Interviewer: The target is the HigA-family addiction module antidote protein from Syntrophomonas wolfei.

Target sequence: MSRIKNIHPGEVLNEEFLKPLGITPYALAKEIKVDQTRISEIIRGKRRISPDTAIRLGKYFKTSPQLWLGLQNDFDLEEEILKKRKEFMDIKPQRSAQNRAKKYSMH

Starting nanobody, numbered sequentially: EVQLVESGGGVVQPGGSLRLSCVASRITVSNNNMAWYRQTPGNQRDWLATILKSGSTYYADSVKGRFTVSRDNAKNTVYLQMNSLRPEDTALYYCRDYNRHYWGQGTLVTVSS

Predicted starting complex, target first:
């Protein structure tokens, strides 16, 4: 049951920023000047945080835009790994890279 | 159940340094997105820094360049190194696990001359 849940950045936005500050999704959309649908879909996990949204959130909450993009990036990577783990494990390192890695580990 | 125990707070003069620790149980800090927040009396919690599962770090503008978040996976601990401390950094500091929405107990930092 309690495998590590892959947390969509919209859940982080809602649970760590909106709810604690008493900000509704409607009010957020107004303040950062985007359609309500964009915010509601992000919070529901239906829409990714784009660079445009990350910049707006960064200004409003005094976070960096990179926080939101990083959360999105980590979510996307984990989703892909969960879907295709076996497929990715079959990819082998390039031979020169393996030889360089072994050479460095000798020291 | 997950527990997060913050420590390392104390009284320090302006310009001083402190390192806060957050020891986690029942989770592995390297498998989770971990964050630091602080709270002053009468105010809501402010986000300060995040270290992602990937190891990438992000900072609020107010602390960028002065604070560094890191982790020691062997000790299952997240750190917040705080340099060039100012009186406005006086607050109760919290560690947080984003993946499971847990709060620690907090550790008090007082910066006073």
């Amino acid at each position: 049951m309690s495998r590590i849940k892959n947390i969509h950045p919209g859940e982080v936005l809602n649970e760590e920023f909106l709810k604690p500050l008493g900000i509704t999704p409607y009010a957020l959309a107004k303040e950062i000047k985007v359609d309500q649908t964009r915010i509601s879909e992000i919070i529901r996990g239906k829409r990714r945080i784009s660079p445009d949204t990350a910049i707006r959130l960064g200004k409003y909450f005094k976070t960096s835009p990179q926080l939101w993009l990083g959360l999105q990036n980590d979510f996307d990577l984990e989703e892909e790994i969960l879907k295709k783990r076996k497929e990715f494990m079959d990819i082998k390192p390039q031979r020169s890279a393996q030889n360089r890695a072994k050479k460095y580990s000798m020291h | 159940e997950v527990q997060l125990v913050e420590s390392g707070g104390g009284v320090v003069q302006p310009g001083g340094s402190l390192r806060l620790s957050c020891v986690a149980s029942r989770i592995t800090v390297s498998n989770n997105n971990m964050a630091w927040y602080r709270q002053t009396p009468g105010n809501q919690r402010d986000w300060l820094a995040t270290i992602l599962k990937s190891g990438s770090t992000y900072y609020a503008d107010s602390v960028k360049g002065r604070f560094t978040v890191s982790r020691d996976n062997a000790k299952n601990t997240v750190y917040l190194q705080m340099n060039s401390l100012r009186p406005e950094d006086t607050a109760l500091y919290y560690c947080r696990d984003y993946n499971r929405h847990y709060w620690g107990q907090g550790t008090l930092v007082t910066v006073s001359s």

Designer: Every structure and binding outcome here is a computed prediction, not a measurement.

Interviewer: The binder's Leu52, in CDR2, rests against the target's Gly70, Leu71 and Asp74. Does p.Leu52Phe leave predicted affinity intact?

Designer: No, it drops, and the model cannot place the binder reliably. The bulkier ring may be hard to accommodate in this setting.

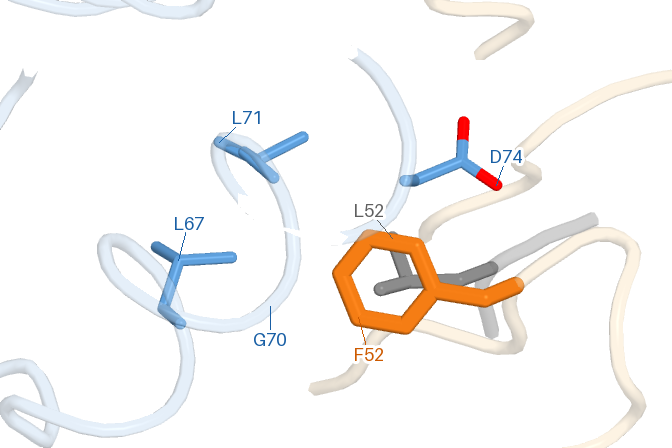
Position 52 in p.Leu52Phe near Leu67, Gly70, Leu71 and Asp74, with the old side chain gray, the new one orange and target residues blue. The close-ups each come from a single predicted structure, whose polar contacts are dashed; the discussion ignores those that don't recur across predictions.

Interviewer: Asn99 in CDR3 touches the target's Ile4 and Ile7. Does p.Asn99Asp improve the modelled fit?

Designer: No, predicted binding is essentially unchanged. Asp99 keeps only Ile7, while the binder's Lys53 gains a hydrogen bond to the backbone of target Lys5. These may offset each other. We keep Asn99.

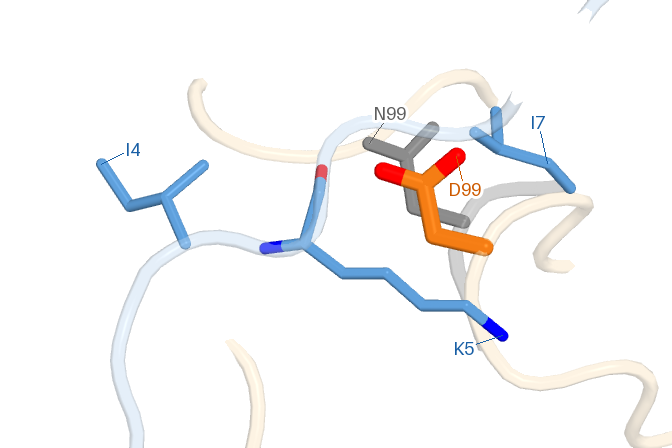
The p.Asn99Asp change beside target Ile4, Lys5 and Ile7.

Interviewer: Neighbouring Tyr98 lies against the target's Val12 and Glu16. What's the predicted outcome of p.Tyr98Lys?

Designer: A large reduction, with no dependable binding arrangement. Lysine might seem a natural partner for glutamate, but its charge is probably a poor substitute for nonpolar surface beside Val12.

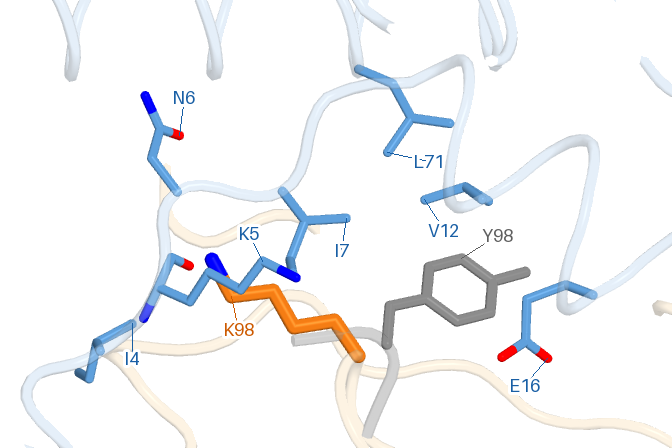
The p.Tyr98Lys variant overlaid on the parent's pose, near target Ile7, Val12, Glu16 and Leu71.

Interviewer: Tyr58 in CDR2 covers Gln66, Leu67 and Gly70 on a target helix. How does p.Tyr58Lys look in the model?

Designer: Very poor: predicted binding deteriorates sharply, and the binder's placement becomes uncertain. Glycine leaves a flat spot on a helix, which probably suits a ring better than a flexible, charged chain.

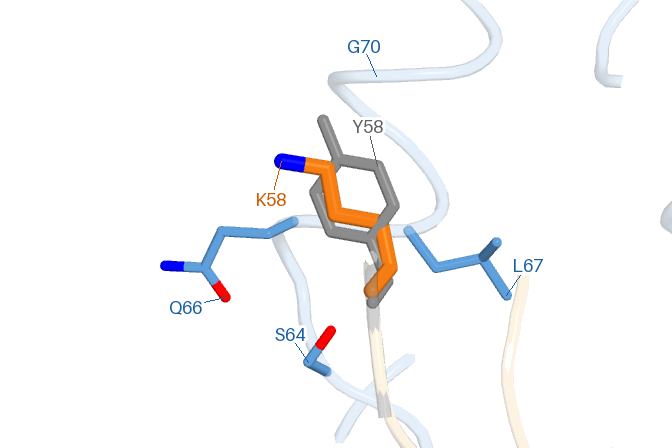
The p.Tyr58Lys change beside target Ser64, Gln66, Leu67 and Gly70.

Interviewer: Thr50, also in CDR2, meets the target's Leu67. Does p.Thr50Val preserve predicted affinity?

Designer: It actually increases it, so this becomes the parent sequence. Val50 only grazes Leu67, but the binder's Asp61 now contacts target Lys62, with a hydrogen bond between their backbones. Replacing a hydroxyl with a methyl near leucine may help the binder settle.

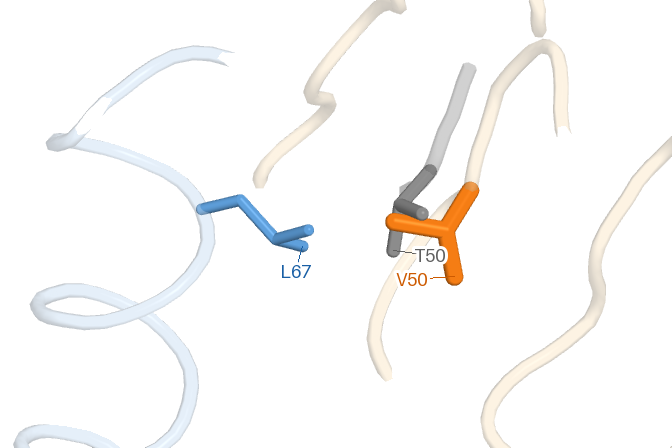
The p.Thr50Val change beside target Leu67.

Interviewer: Back to Tyr58, over Gln66, Leu67 and Gly70. Does p.Tyr58Asp improve modelled complementarity?

Designer: No, predicted binding worsens greatly. Asp58 hydrogen-bonds to target Ser64, including its backbone, but leaves the ring's patch uncovered. Despite some added packing elsewhere, the binder's Tyr37, Ser54 and Asp61 lose their hydrogen bonds to Glu16, Asp74 and Lys62. The new polar contacts apparently cannot replace the ring.

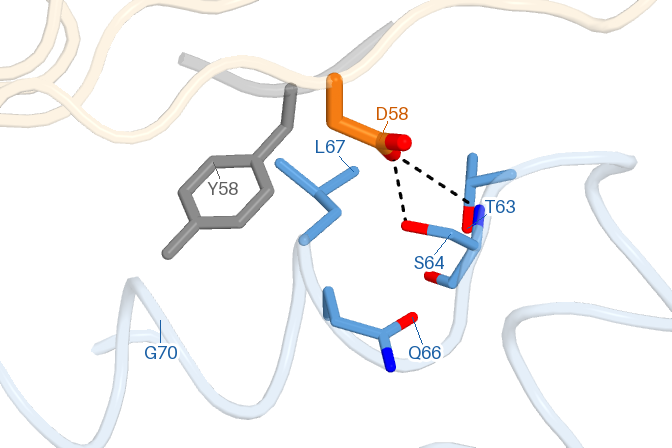
The p.Tyr58Asp change near target Ser64, Gln66, Leu67 and Gly70.

Interviewer: Arg96 in CDR3 lies against the target's Glu16 and forms a salt bridge with it. What's the computed outcome of p.Arg96Tyr?

Designer: A steep reduction, and no convincing complex emerges. Tyrosine cannot supply the positive charge, which suggests that the salt bridge anchors the binder.

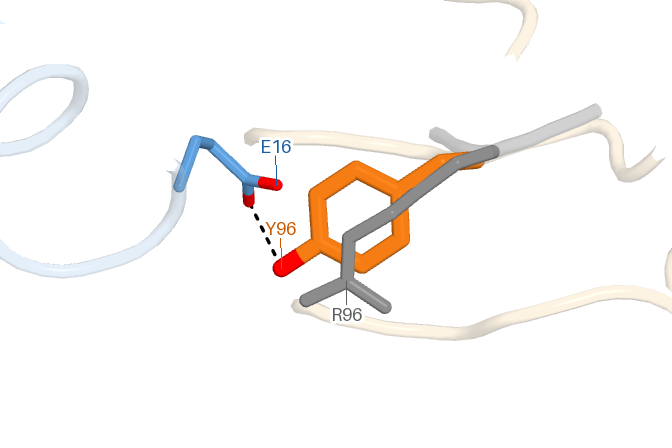
The p.Arg96Tyr change beside target Glu16.

Interviewer: The binder's Tyr59 just brushes the target's Thr63 and Ser64. How does p.Tyr59Thr look?

Designer: Unremarkable, with predicted binding about level. Thr59 makes no consistent target contact, and the tyrosine probably contributed little. The parent sequence stays.

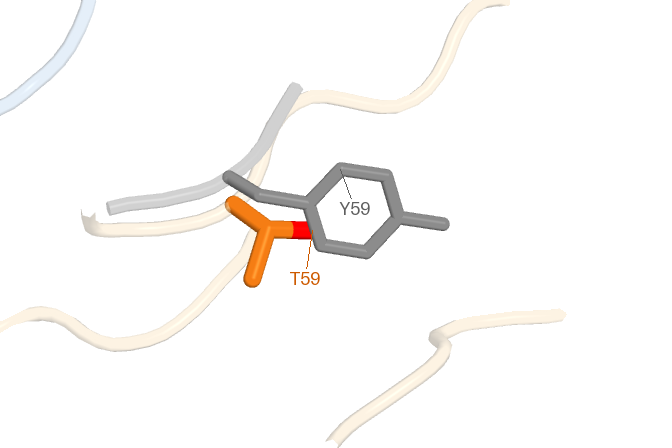
The p.Tyr59Thr change, with no target residue close enough to draw.

Interviewer: Ser54 in CDR2 hydrogen-bonds to the target's Asp74. Does p.Ser54Leu leave computed affinity intact?

Designer: Yes, it holds about steady. Leu54 leans on Asp74 and Leu77, apparently trading a hydrogen bond for packing of similar value. We keep serine.

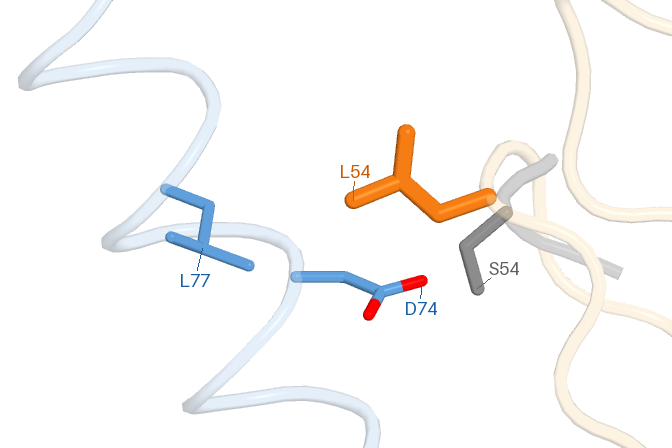
The p.Ser54Leu change beside target Asp74 and Leu77.

Interviewer: Tyr58 again, on Gln66, Leu67 and Gly70. Does p.Tyr58Phe improve the modelled interface?

Designer: No, predicted binding hardly moves, and tyrosine stays. Phe58 covers the same residues. Together with the lysine and aspartate variants, this suggests that the ring matters and its hydroxyl is dispensable.

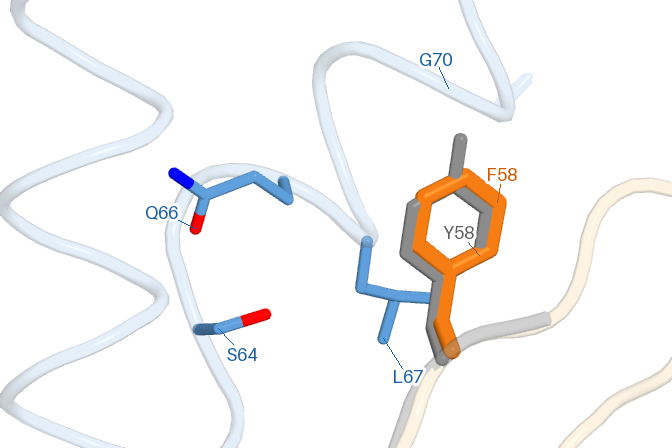
The p.Tyr58Phe change beside target Ser64, Gln66, Leu67 and Gly70.

Interviewer: What's the predicted outcome of p.Tyr98Ile, at the tyrosine touching target Val12 and Glu16?

Designer: No meaningful shift, so it isn't kept. Ile98 retains Glu16 but loses Val12. Since isoleucine is tolerated and lysine is not, hydrophobic character seems to be the basic requirement.

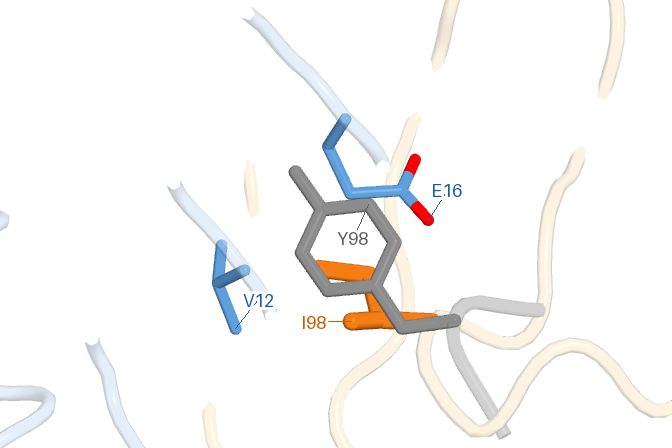
The p.Tyr98Ile change beside target Val12 and Glu16.

Interviewer: Asn33 in CDR1 scarcely reaches the target's Leu71. How does p.Asn33Tyr look?

Designer: Promising: predicted binding improves, and Tyr33 joins Val50 in the parent sequence. The ring sits against Leu71, probably covering nonpolar surface that the short, polar asparagine left open.

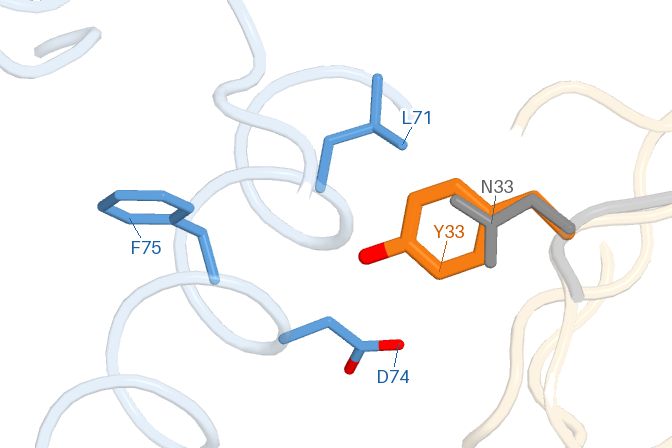
The p.Asn33Tyr change near target Leu71, Asp74 and Phe75.

Interviewer: In this parent sequence, Leu52 touches the target's Leu71 and Asp74. Does p.Leu52Phe leave predicted affinity intact here?

Designer: Yes, it is about the same, so leucine stays. Phe52 lies across Leu67, Gly70 and Leu71. The binder's Tyr33 gains a hydrogen bond to Asp74, and its Gln44 reaches Pro20. However, its Ser54 loses the bond to Asp74, and Asn99 leaves Ile7. Gains and losses seem to cancel.

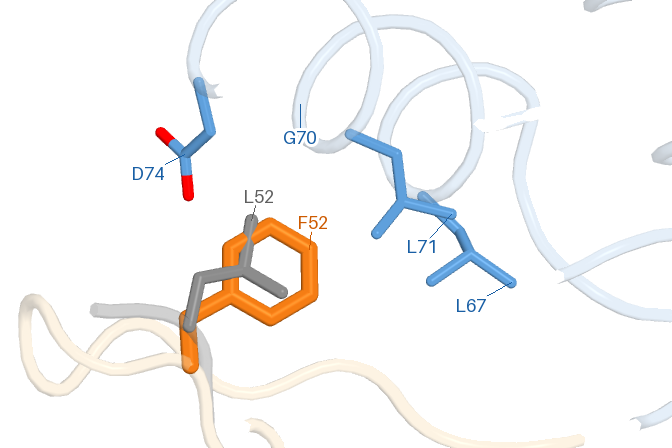
The p.Leu52Phe change near target Leu67, Gly70, Leu71 and Asp74.

Interviewer: The binder's Val50 lightly touches target Leu67. Does the reversion p.Val50Thr improve the modelled fit?

Designer: No, predicted binding worsens, so valine remains. Thr50 touches Leu67 just as lightly, while the binder's Asp61 stops packing against Lys62. The local contacts don't explain the difference, but both directions of this swap favor the nonpolar residue.

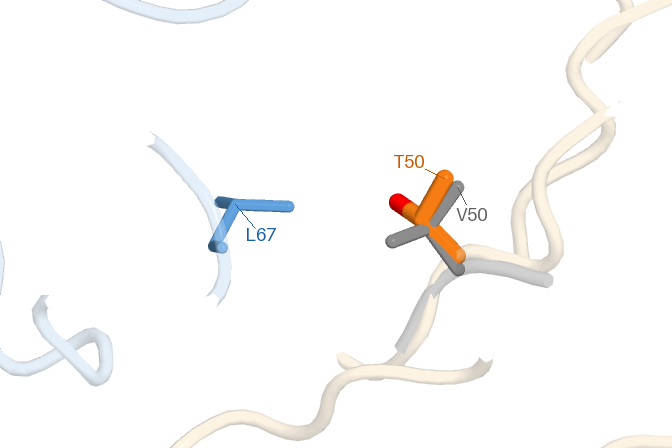
The p.Val50Thr change beside target Leu67.

Interviewer: What's the computed outcome of p.Tyr98Trp, where the tyrosine meets target Val12 and Glu16?

Designer: An improvement, and it enters the parent sequence. Trp98 keeps those contacts and extends to Phe17, Leu67 and Leu71, bridging two target helices. The binder's His101 also gains packing on Glu11. The broader hydrophobic coverage probably outweighs losing Tyr37's hydrogen bond to Glu16 and Leu52's contact with Asp74.

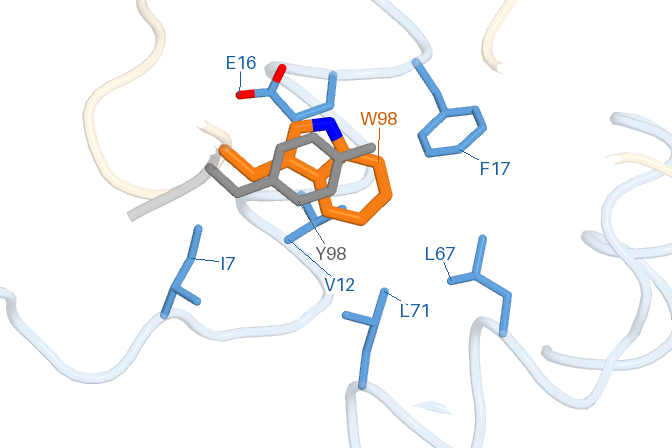
The p.Tyr98Trp change among target Val12, Glu16, Phe17, Leu67 and Leu71.

Interviewer: The binder's Leu52 now rests only on Leu71. How does p.Leu52Phe look alongside Trp98?

Designer: Favorable: predicted binding improves, and we keep it. Phe52 spans Leu67, Gly70 and Leu71, and Tyr33 gains a hydrogen bond to target Asp74. Only Trp98 distinguishes this background from the one where the change was neutral. With tryptophan present, leucine has already lost Asp74, so replacing it may cost less, and both rings can share the same leucine patch.

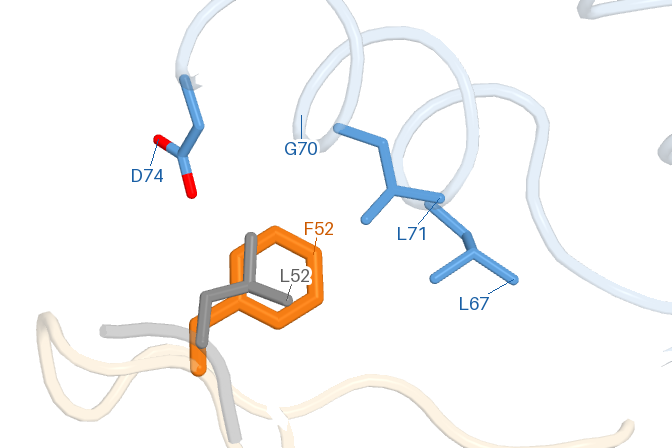
The p.Leu52Phe change beside target Leu67, Gly70, Leu71 and Asp74.

Interviewer: Which design is best overall?

Designer: The one carrying p.Asn33Tyr + p.Thr50Val + p.Leu52Phe + p.Tyr98Trp. It is predicted to bind far better than the start, with a confidently modelled interface.

Final sequence: EVQLVESGGGVVQPGGSLRLSCVASRITVSNNYMAWYRQTPGNQRDWLAVIFKSGSTYYADSVKGRFTVSRDNAKNTVYLQMNSLRPEDTALYYCRDWNRHYWGQGTLVTVSS

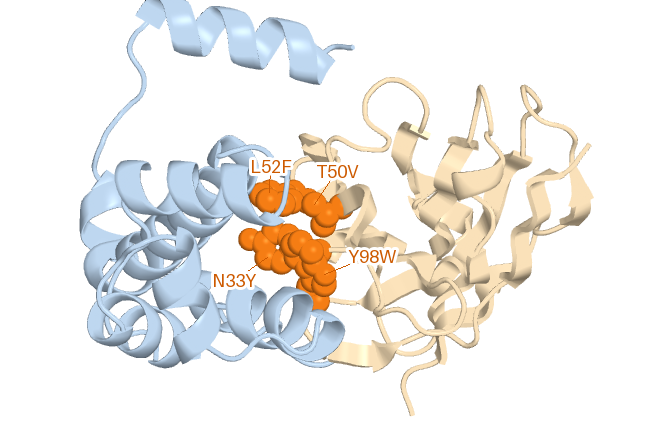
The whole final complex, with the target pale blue, the binder pale orange and side chains differing from the start as orange spheres.

Interviewer: What does this target want from a binder?

Designer: The predictions favor broad hydrophobic coverage of the target's Val12, Phe17, Leu67, Gly70 and Leu71. On the binder, that means tryptophan at 98, tyrosine at 33, an aromatic ring at 58 and valine rather than threonine at 50. Phenylalanine at 52 depends on its neighbours, helping only once Trp98 is present. Framework Trp47 also covers Phe17 and Leu67, though no variant tests it.

They also favor polar partners for the target's acidic residues, especially Arg96 opposite Glu16. In the final model, the binder's His101 bonds to Glu11 and Glu16, and Tyr33 to Asp74. Binder positions 54, 59 and 99 tolerate the substitutions tried, without benefit. The changes to avoid are a charged residue at 58, lysine at 98 and giving up the salt bridge at 96.